# Mutations in a minibinder against Entamoeba small nuclear ribonucleoprotein G

The target was small nuclear ribonucleoprotein G from Entamoeba.

Target sequence: MEKPKPELKHYLEKRILVKIHGKRSIIGVLSGYDEYMNLVLDEAYDASNPDTDKHIPIGMIMIRGNSILSVETIDPVHTTK

Starting binder sequence: QKENDLQVIFIRTKDKDGKEDYIVIFIRENMLLKYPSKEDQYEYVIKVLKKELKNTKDKELKKGLREALKVFEKLLRELKAQQ

Co-folded model of the target and the binder:
């Protein structure tokens, strides 16, 4: 039985918003993923508090796929070189 | 007093049913500036994860560390194959 998978390859090197269980959000640049939707983000920061402009960079993080509610791009999906 | 510049930090949460849900690993950005390529950064992260895996007795933390290792090792192999 197959489920639709997000096409994460289209998000590579794009800044994405990852919503996580527990009302947490992380913004970062998608640098890698695997078949289980584990994500590695560069230049990541906690975006859970929308009221602040101060975003303390966390750095590189790994997010487990089973913790993810949604992934969406903040950058354009297609970028010409 | 100075803190370590690179940390592997687990943040655990629960879903609405109270089940354990996710583990997030934080690596401080300042340490990564010493490693300008992704290859070097992933190699350093793998080294740190292996060290933590040796030093950790917590079974759940060990599971998270092994999962993270698999992800970064796969990414490093893919980077090398592109060259």
């Amino acid at each position: 039985m197959e489920k639709p998978k997000p096409e994460l390859k289209h998000y590579l090197e794009k800044r994405i918003l990852v919503k996580i269980h527990g009302k947490r959000s992380i913004i970062g640049v998608l640098s890698g993923y695997d078949e289980y939707m584990n994500l590695v983000l560069d230049e990541a920061y906690d975006a859970s508090n929308p009221d602040t402009d101060k975003h303390i960079p966390i750095g590189m993080i790994m997010i487990r796929g089973n913790s993810i509610l949604s992934v969406e791009t903040i950058d354009p999906v297609h970028t010409t070189k | 007093q100075k803190e370590n510049d690179l940390q592997v930090i687990f943040i655990r949460t629960k879903d609405k049913d109270g089940k354990e849900d996710y583990i997030v690993i934080f690596i401080r950005e300042n340490m990564l500036l010493k490693y300008p390529s992704k290859e070097d950064q992933y190699e350093y992260v793998i080294k740190v994860l292996k060290k933590e895996l040796k030093n950790t007795k917590d079974k759940e933390l060990k599971k998270g560390l092994r999962e993270a290792l698999k992800v970064f090792e796969k990414l490093l192999r893919e980077l090398k194959a592109q060259q």

All structures and binding outcomes described here were predicted by computation, and none was measured.

## I25V+E67D+V71L

Relative to the starting design, I25V+E67D+V71L was expected to help, and it became the running best. On the binder's second helix, V71 had rested against target N38, whereas the longer L71 reached across target Y33, D34, N38, L39 and V40. Binder K74 also gained a hydrogen bond to the backbone of target Y33. D67 preserved the salt bridge to target R64, while V25, on the second strand, lacked the backbone hydrogen bond that I25 had made with target M62. The broader leucine packing was a plausible source of the gain, although no mutation was tested alone.

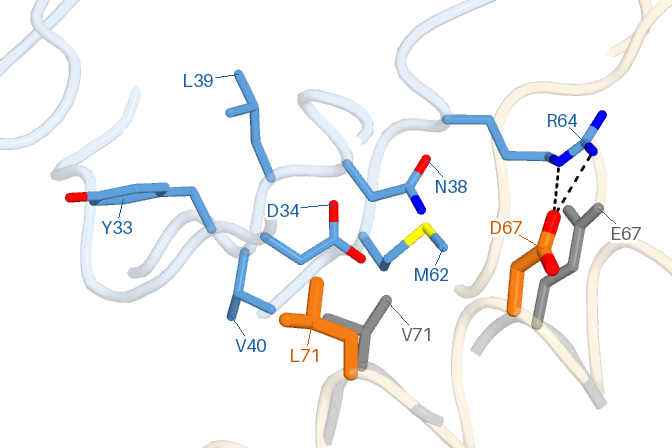
V71L and E67D beside target Y33, D34, N38, L39, V40 and R64, with old side chains in gray, new ones in orange and target residues in blue. Only one of the repeated predictions is pictured each time, with dashes for its possible hydrogen bonds; some don't hold up in repeat predictions, and the text doesn't count them.

## K16D+D67Y

K16D+D67Y was expected to hurt, so the running best stood. Binder Y67 still lay against target R64, but a neutral ring could not reproduce the aspartate's salt bridge. In the binder's loop, K16D gave up a backbone hydrogen bond to target H21, and nearby binder T13 lost its hydrogen bond to the same residue. Either loss of polar pairing could have contributed.

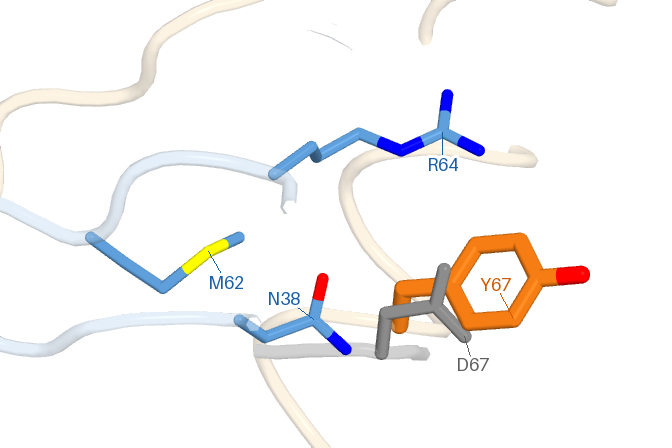
D67Y with target N38, M62 and R64.

## I11N+Y22M+L71E+K74E

The variant I11N+Y22M+L71E+K74E was expected to hurt greatly and was dropped. No reliable complex was predicted, leaving only the old contacts to interpret. L71E put a charge where leucine had covered the target patch around L39 and V40, and both new glutamates would have sat near acidic target D34, suggesting repulsion as well as lost packing. I11N replaced a side chain that had leaned on target R24, while binder Y22 had been only marginally involved.

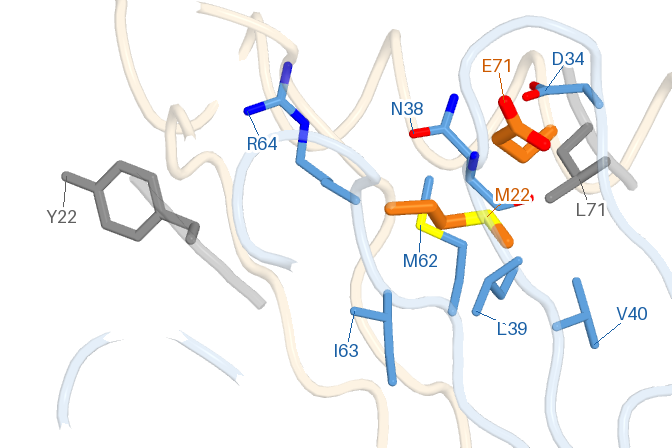
L71E and Y22M laid onto the earlier design's pose, with target D34, N38, L39, V40, M62, I63 and R64.

## L71I+F72W+K74N+L75A

Together, L71I+F72W+K74N+L75A were expected to hurt severely and were not kept. This variant could not be placed on the target with confidence. In the running best, binder F72 had contacted target V40 and M60, and binder L75 had covered target G32 and V40. Tryptophan may have crowded the first site while alanine left the second bare, but the changes at binder positions 71 and 74 altered the same helical face.

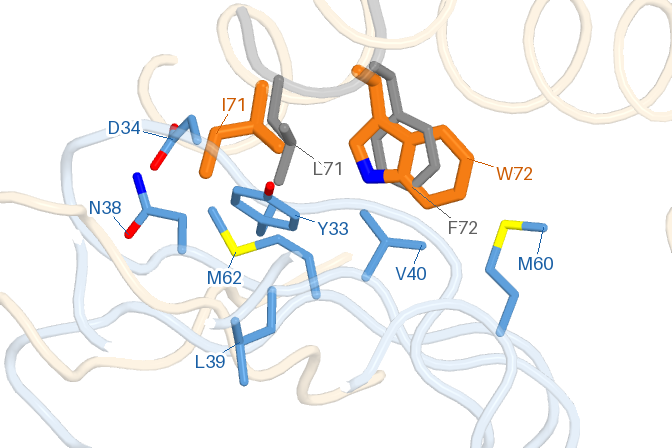
L71I and F72W with target Y33, D34, N38, L39, V40, M60 and M62.

## D15Q+A68L

D15Q+A68L was expected to hurt substantially, leaving the running best in place. The contacts did not explain this: binder position 15 still grazed target H21 and N66, and position 68 still met target M62. One possibility was that leucine was too bulky for a spot where alanine already reached the target.

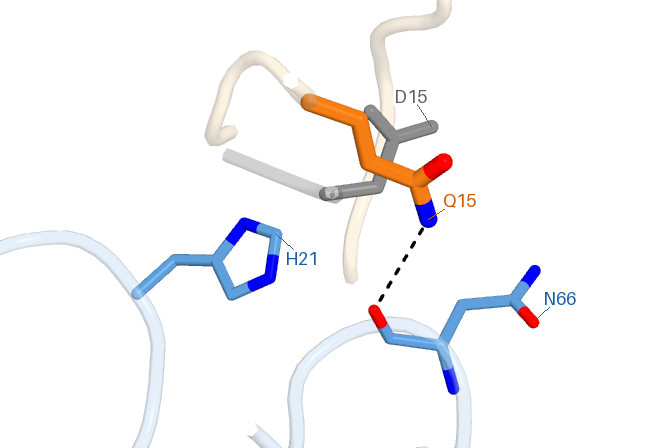
D15Q with target H21 and N66.

## K14E+F26K+I27T+Y42Q

Compared with the running best, K14E+F26K+I27T+Y42Q was expected to hurt and was set aside. Binder F26 had lain against target I58 and I61, but lysine retained only the I58 contact. Binder T27 made hydrogen bonds to the target backbone at I58 and M60, yet neither it nor Q42 kept the earlier packing against target M60. Position 14 remained peripheral. Polar groups appeared to be poor substitutes along this hydrophobic stretch of the target.

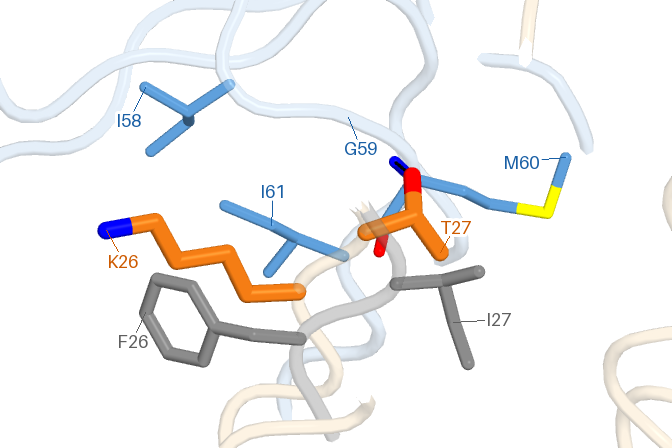
I27T and F26K with target I58, G59, M60 and I61.

## R12H+F26L+Y42K+D67S

The combination R12H+F26L+Y42K+D67S was expected to hurt and was not carried forward. D67S removed the salt bridge to target R64, and Y42K removed a contact with target M60. Binder L26 formed a backbone hydrogen bond with target M60 but lost the ring's packing against target I58 and I61, while position 12 stayed marginal. New contacts from binder D21 and I23 apparently did not compensate.

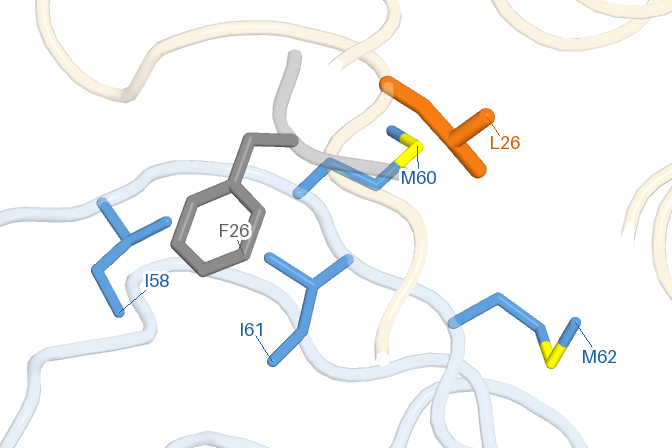
F26L with target I58, M60, I61 and M62.

## D15S+V24S+A68P

D15S+V24S+A68P was expected to hurt by a wide margin and was discarded. Binder S24 lost the backbone hydrogen bond to target M62, perhaps because serine supports a strand less well than valine. P68 still contacted target M62, but proline lacks the amide hydrogen that a helix relies on and may have distorted the binder. S15 had no lasting contact, and binder I11 and T13 lost their interactions with target R24 and H21, respectively.

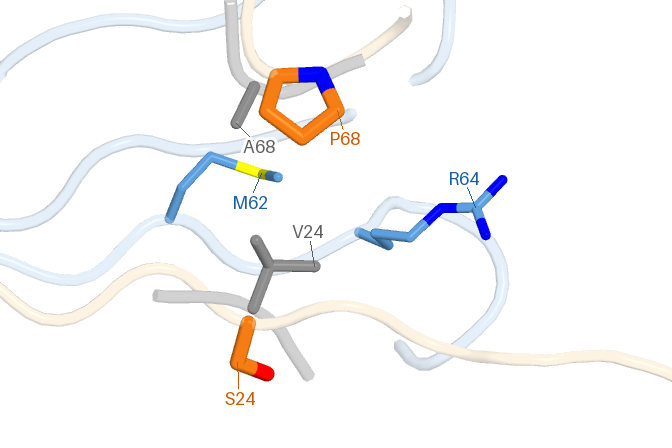
V24S and A68P with target M62 and R64.

## R12M+L32I

R12M+L32I was expected to make no appreciable difference, and the running best was retained. Binder M12 only brushed target R24, as arginine had. In a binder loop, L32I gave up a contact with target M60, which suggested that this particular contact was dispensable.

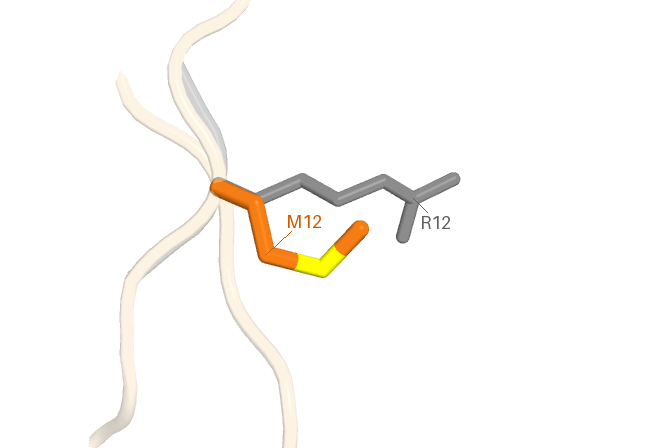
R12M, with no target residue close enough to be drawn.

## K16Y+V25K+L75K

The mutations K16Y+V25K+L75K were expected to hurt greatly and were rejected. No dependable bound arrangement emerged. L75K placed a charge where leucine had covered target G32 and V40, and V25K placed another beside the nonpolar target residues M60, I61 and M62. The cost of burying lysines was a plausible cause, although K16Y also changed a residue whose backbone had hydrogen-bonded to target H21.

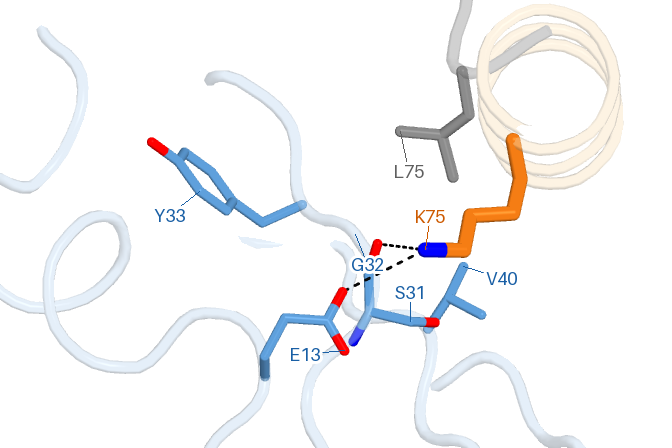
L75K with target E13, S31, G32, Y33 and V40.

## R12Y+D67Y+L75Q

R12Y+D67Y+L75Q was expected to hurt severely, so nothing was adopted. The modelled complex was too uncertain for new contacts to be assigned. D67Y removed the charge that had paired with target R64, and L75Q offered a polar amide to the nonpolar surface at target G32 and V40. These seemed likelier causes than R12Y, which lay at the fringe of the interface.

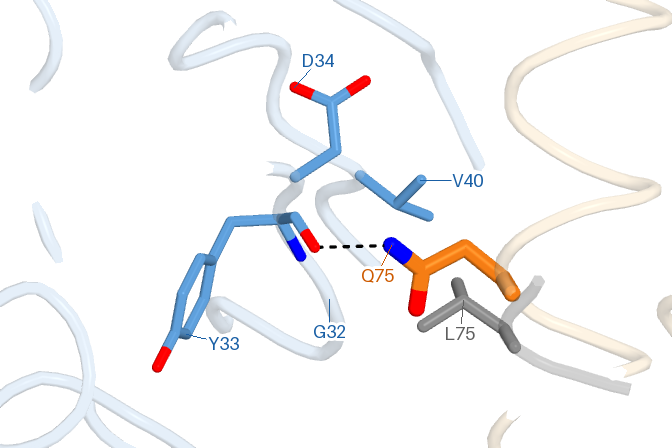
L75Q with target G32, Y33, D34 and V40.

## G64A+K70R

G64A+K70R was expected to help, and both mutations entered the running best. Binder G64 had only skimmed the target, whereas the methyl group of A64 rested against target R64, which also gained a contact with binder D21. R70 came lightly into reach of target Y36 and N38, where lysine had made no consistent contact. Alanine may have filled a small gap and steadied the second helix, but its effect was not separated from that of K70R.

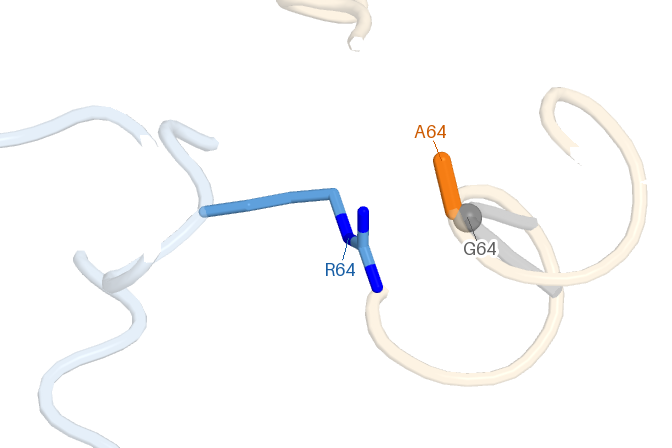
Binder mutation G64A with target R64.

## Y22E+V45I+D67A

Against the updated running best, Y22E+V45I+D67A was expected to hurt and was dropped. Binder E22 gained packing with target I20 and S67, and binder I45 with target M60. However, D67A removed the salt bridge to target R64, and the binder's first strand lost contacts with target I20, H21 and N66. These losses seemed to outweigh the added packing.

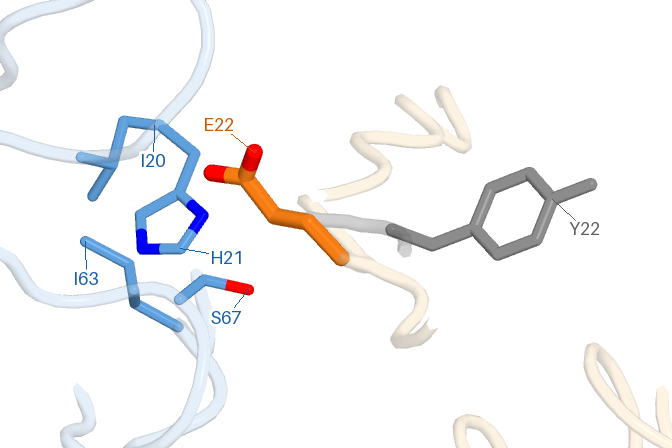
Y22E with target I20, H21, I63 and S67.

## K14L+E29Q+K38R+K63A

The variant K14L+E29Q+K38R+K63A was expected to help and took over as the running best. On the binder's first strand, L14 settled against the target loop at H21 and G22, which lysine had scarcely engaged. On the first helix, K38R moved a salt bridge from target D42 to target E13. E29Q gave up a backbone hydrogen bond with target I58, and binder position 63 stayed marginal. The new nonpolar contact and the relocated charge pair were both plausible contributors.

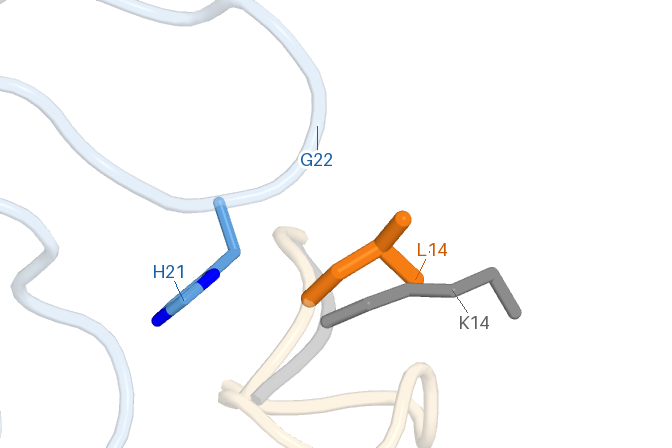
K14L with target H21 and G22.

## L71F+F72L+K74E

L71F+F72L+K74E was expected to hurt and was not retained. Binder F71 kept the leucine's partners and added target M62, but L72 lost target M60 and only grazed target V40. E74 lost both the hydrogen bond to the backbone of target Y33 and the contact with target D34, possibly through repulsion between the acids. Wider reach at position 71 apparently could not offset the losses beside it.

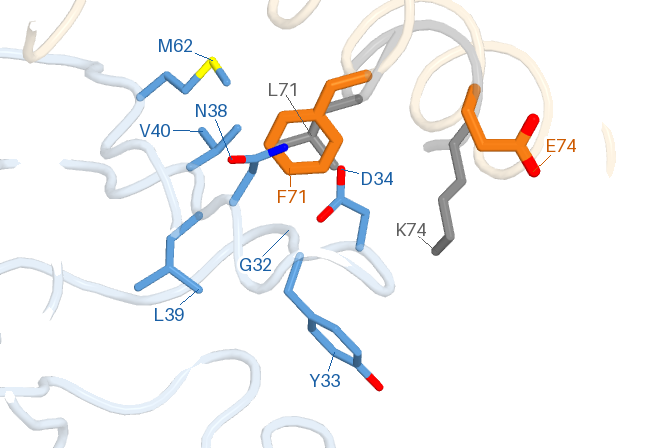
L71F and K74E with target G32, Y33, D34, N38, L39, V40 and M62.

## R12W+Q41R+L71I+L75V

Taken together, R12W+Q41R+L71I+L75V were expected to hurt greatly, and the running best stood. Binder I71 touched the same residues as leucine, W12 kept a backbone hydrogen bond to target R24, and position 41 remained peripheral. The shorter V75 reached target G32 but no longer target V40, and binder I11, L14 and I23 each lost some packing. Two β-branched residues may have seated the helix less well, though the contacts only partly explained so large an effect.

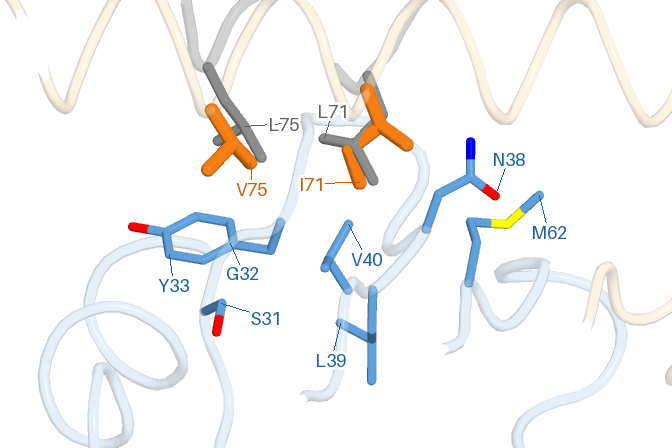
L71I and L75V with target S31, G32, Y33, N38, L39, V40 and M62.

## I23F+R38H+L71I+F72I

I23F+R38H+L71I+F72I was expected to hurt and was set aside. Binder F23 added a contact with target I20, and I71 kept the leucine's partners. However, R38H broke the salt bridge to target E13, and I72 contacted target V40 without reaching target M60. This was consistent with a need for a long, charged side chain at binder position 38 and for the span of phenylalanine at position 72.

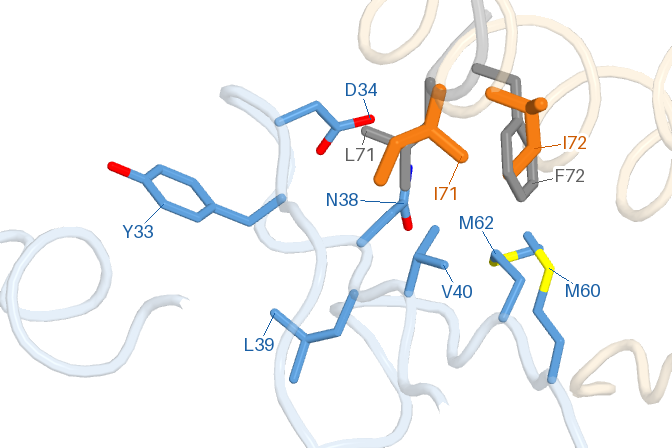
L71I and F72I with target Y33, D34, N38, L39, V40, M60 and M62.

## The resulting design and the target's preferences

The best design overall carried K14L+I25V+E29Q+K38R+K63A+G64A+E67D+K70R+V71L. Together these mutations were expected to help greatly relative to the start, and the interface was predicted with confidence.

Final binder sequence: QKENDLQVIFIRTLDKDGKEDYIVVFIRQNMLLKYPSREDQYEYVIKVLKKELKNTKDKELKAALRDALRLFEKLLRELKAQQ

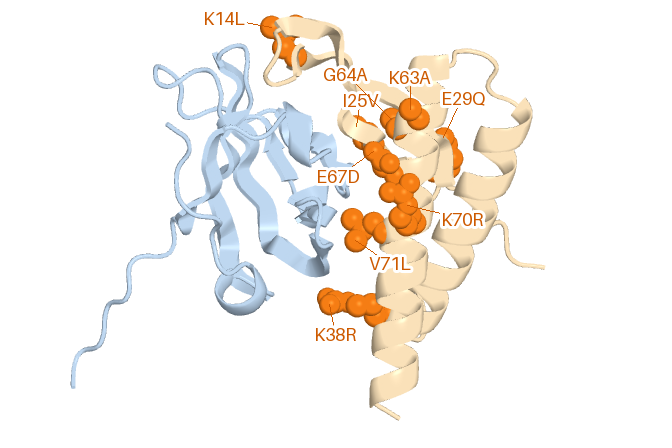
The whole final complex, with the target in pale blue, the binder in pale orange and side chains that differ from the start as orange spheres.

The predictions favored a binder that laid a hydrophobic strand along the target and a helix beside it. Binder V24 and F26 paired through the backbone with target M62 and M60, while the side chains of binder I23 to F26 covered target I58 and M60 to I63. On the helix, binder L71, F72 and L75 surrounded target V40, with small alanines at binder positions 64 and 68 fitting against target R64 and M62. Around this core, the predictions favored binder D21 and D67 opposite target R64, binder R38 opposite target E13, binder K74 beside target Y33 and D34, and binder L14 against target H21 and G22.

Because every variant combined mutations, the lessons for single positions remained inferences. The predictions argued against removing the acid at binder position 67, placing polar or charged residues at 24 to 27 or 71, putting leucine or proline at 68, introducing an acid at 74, and replacing the phenylalanine at 72. They particularly favored keeping leucine at 75, since every variant that made it shorter, polar or charged was expected to hurt greatly.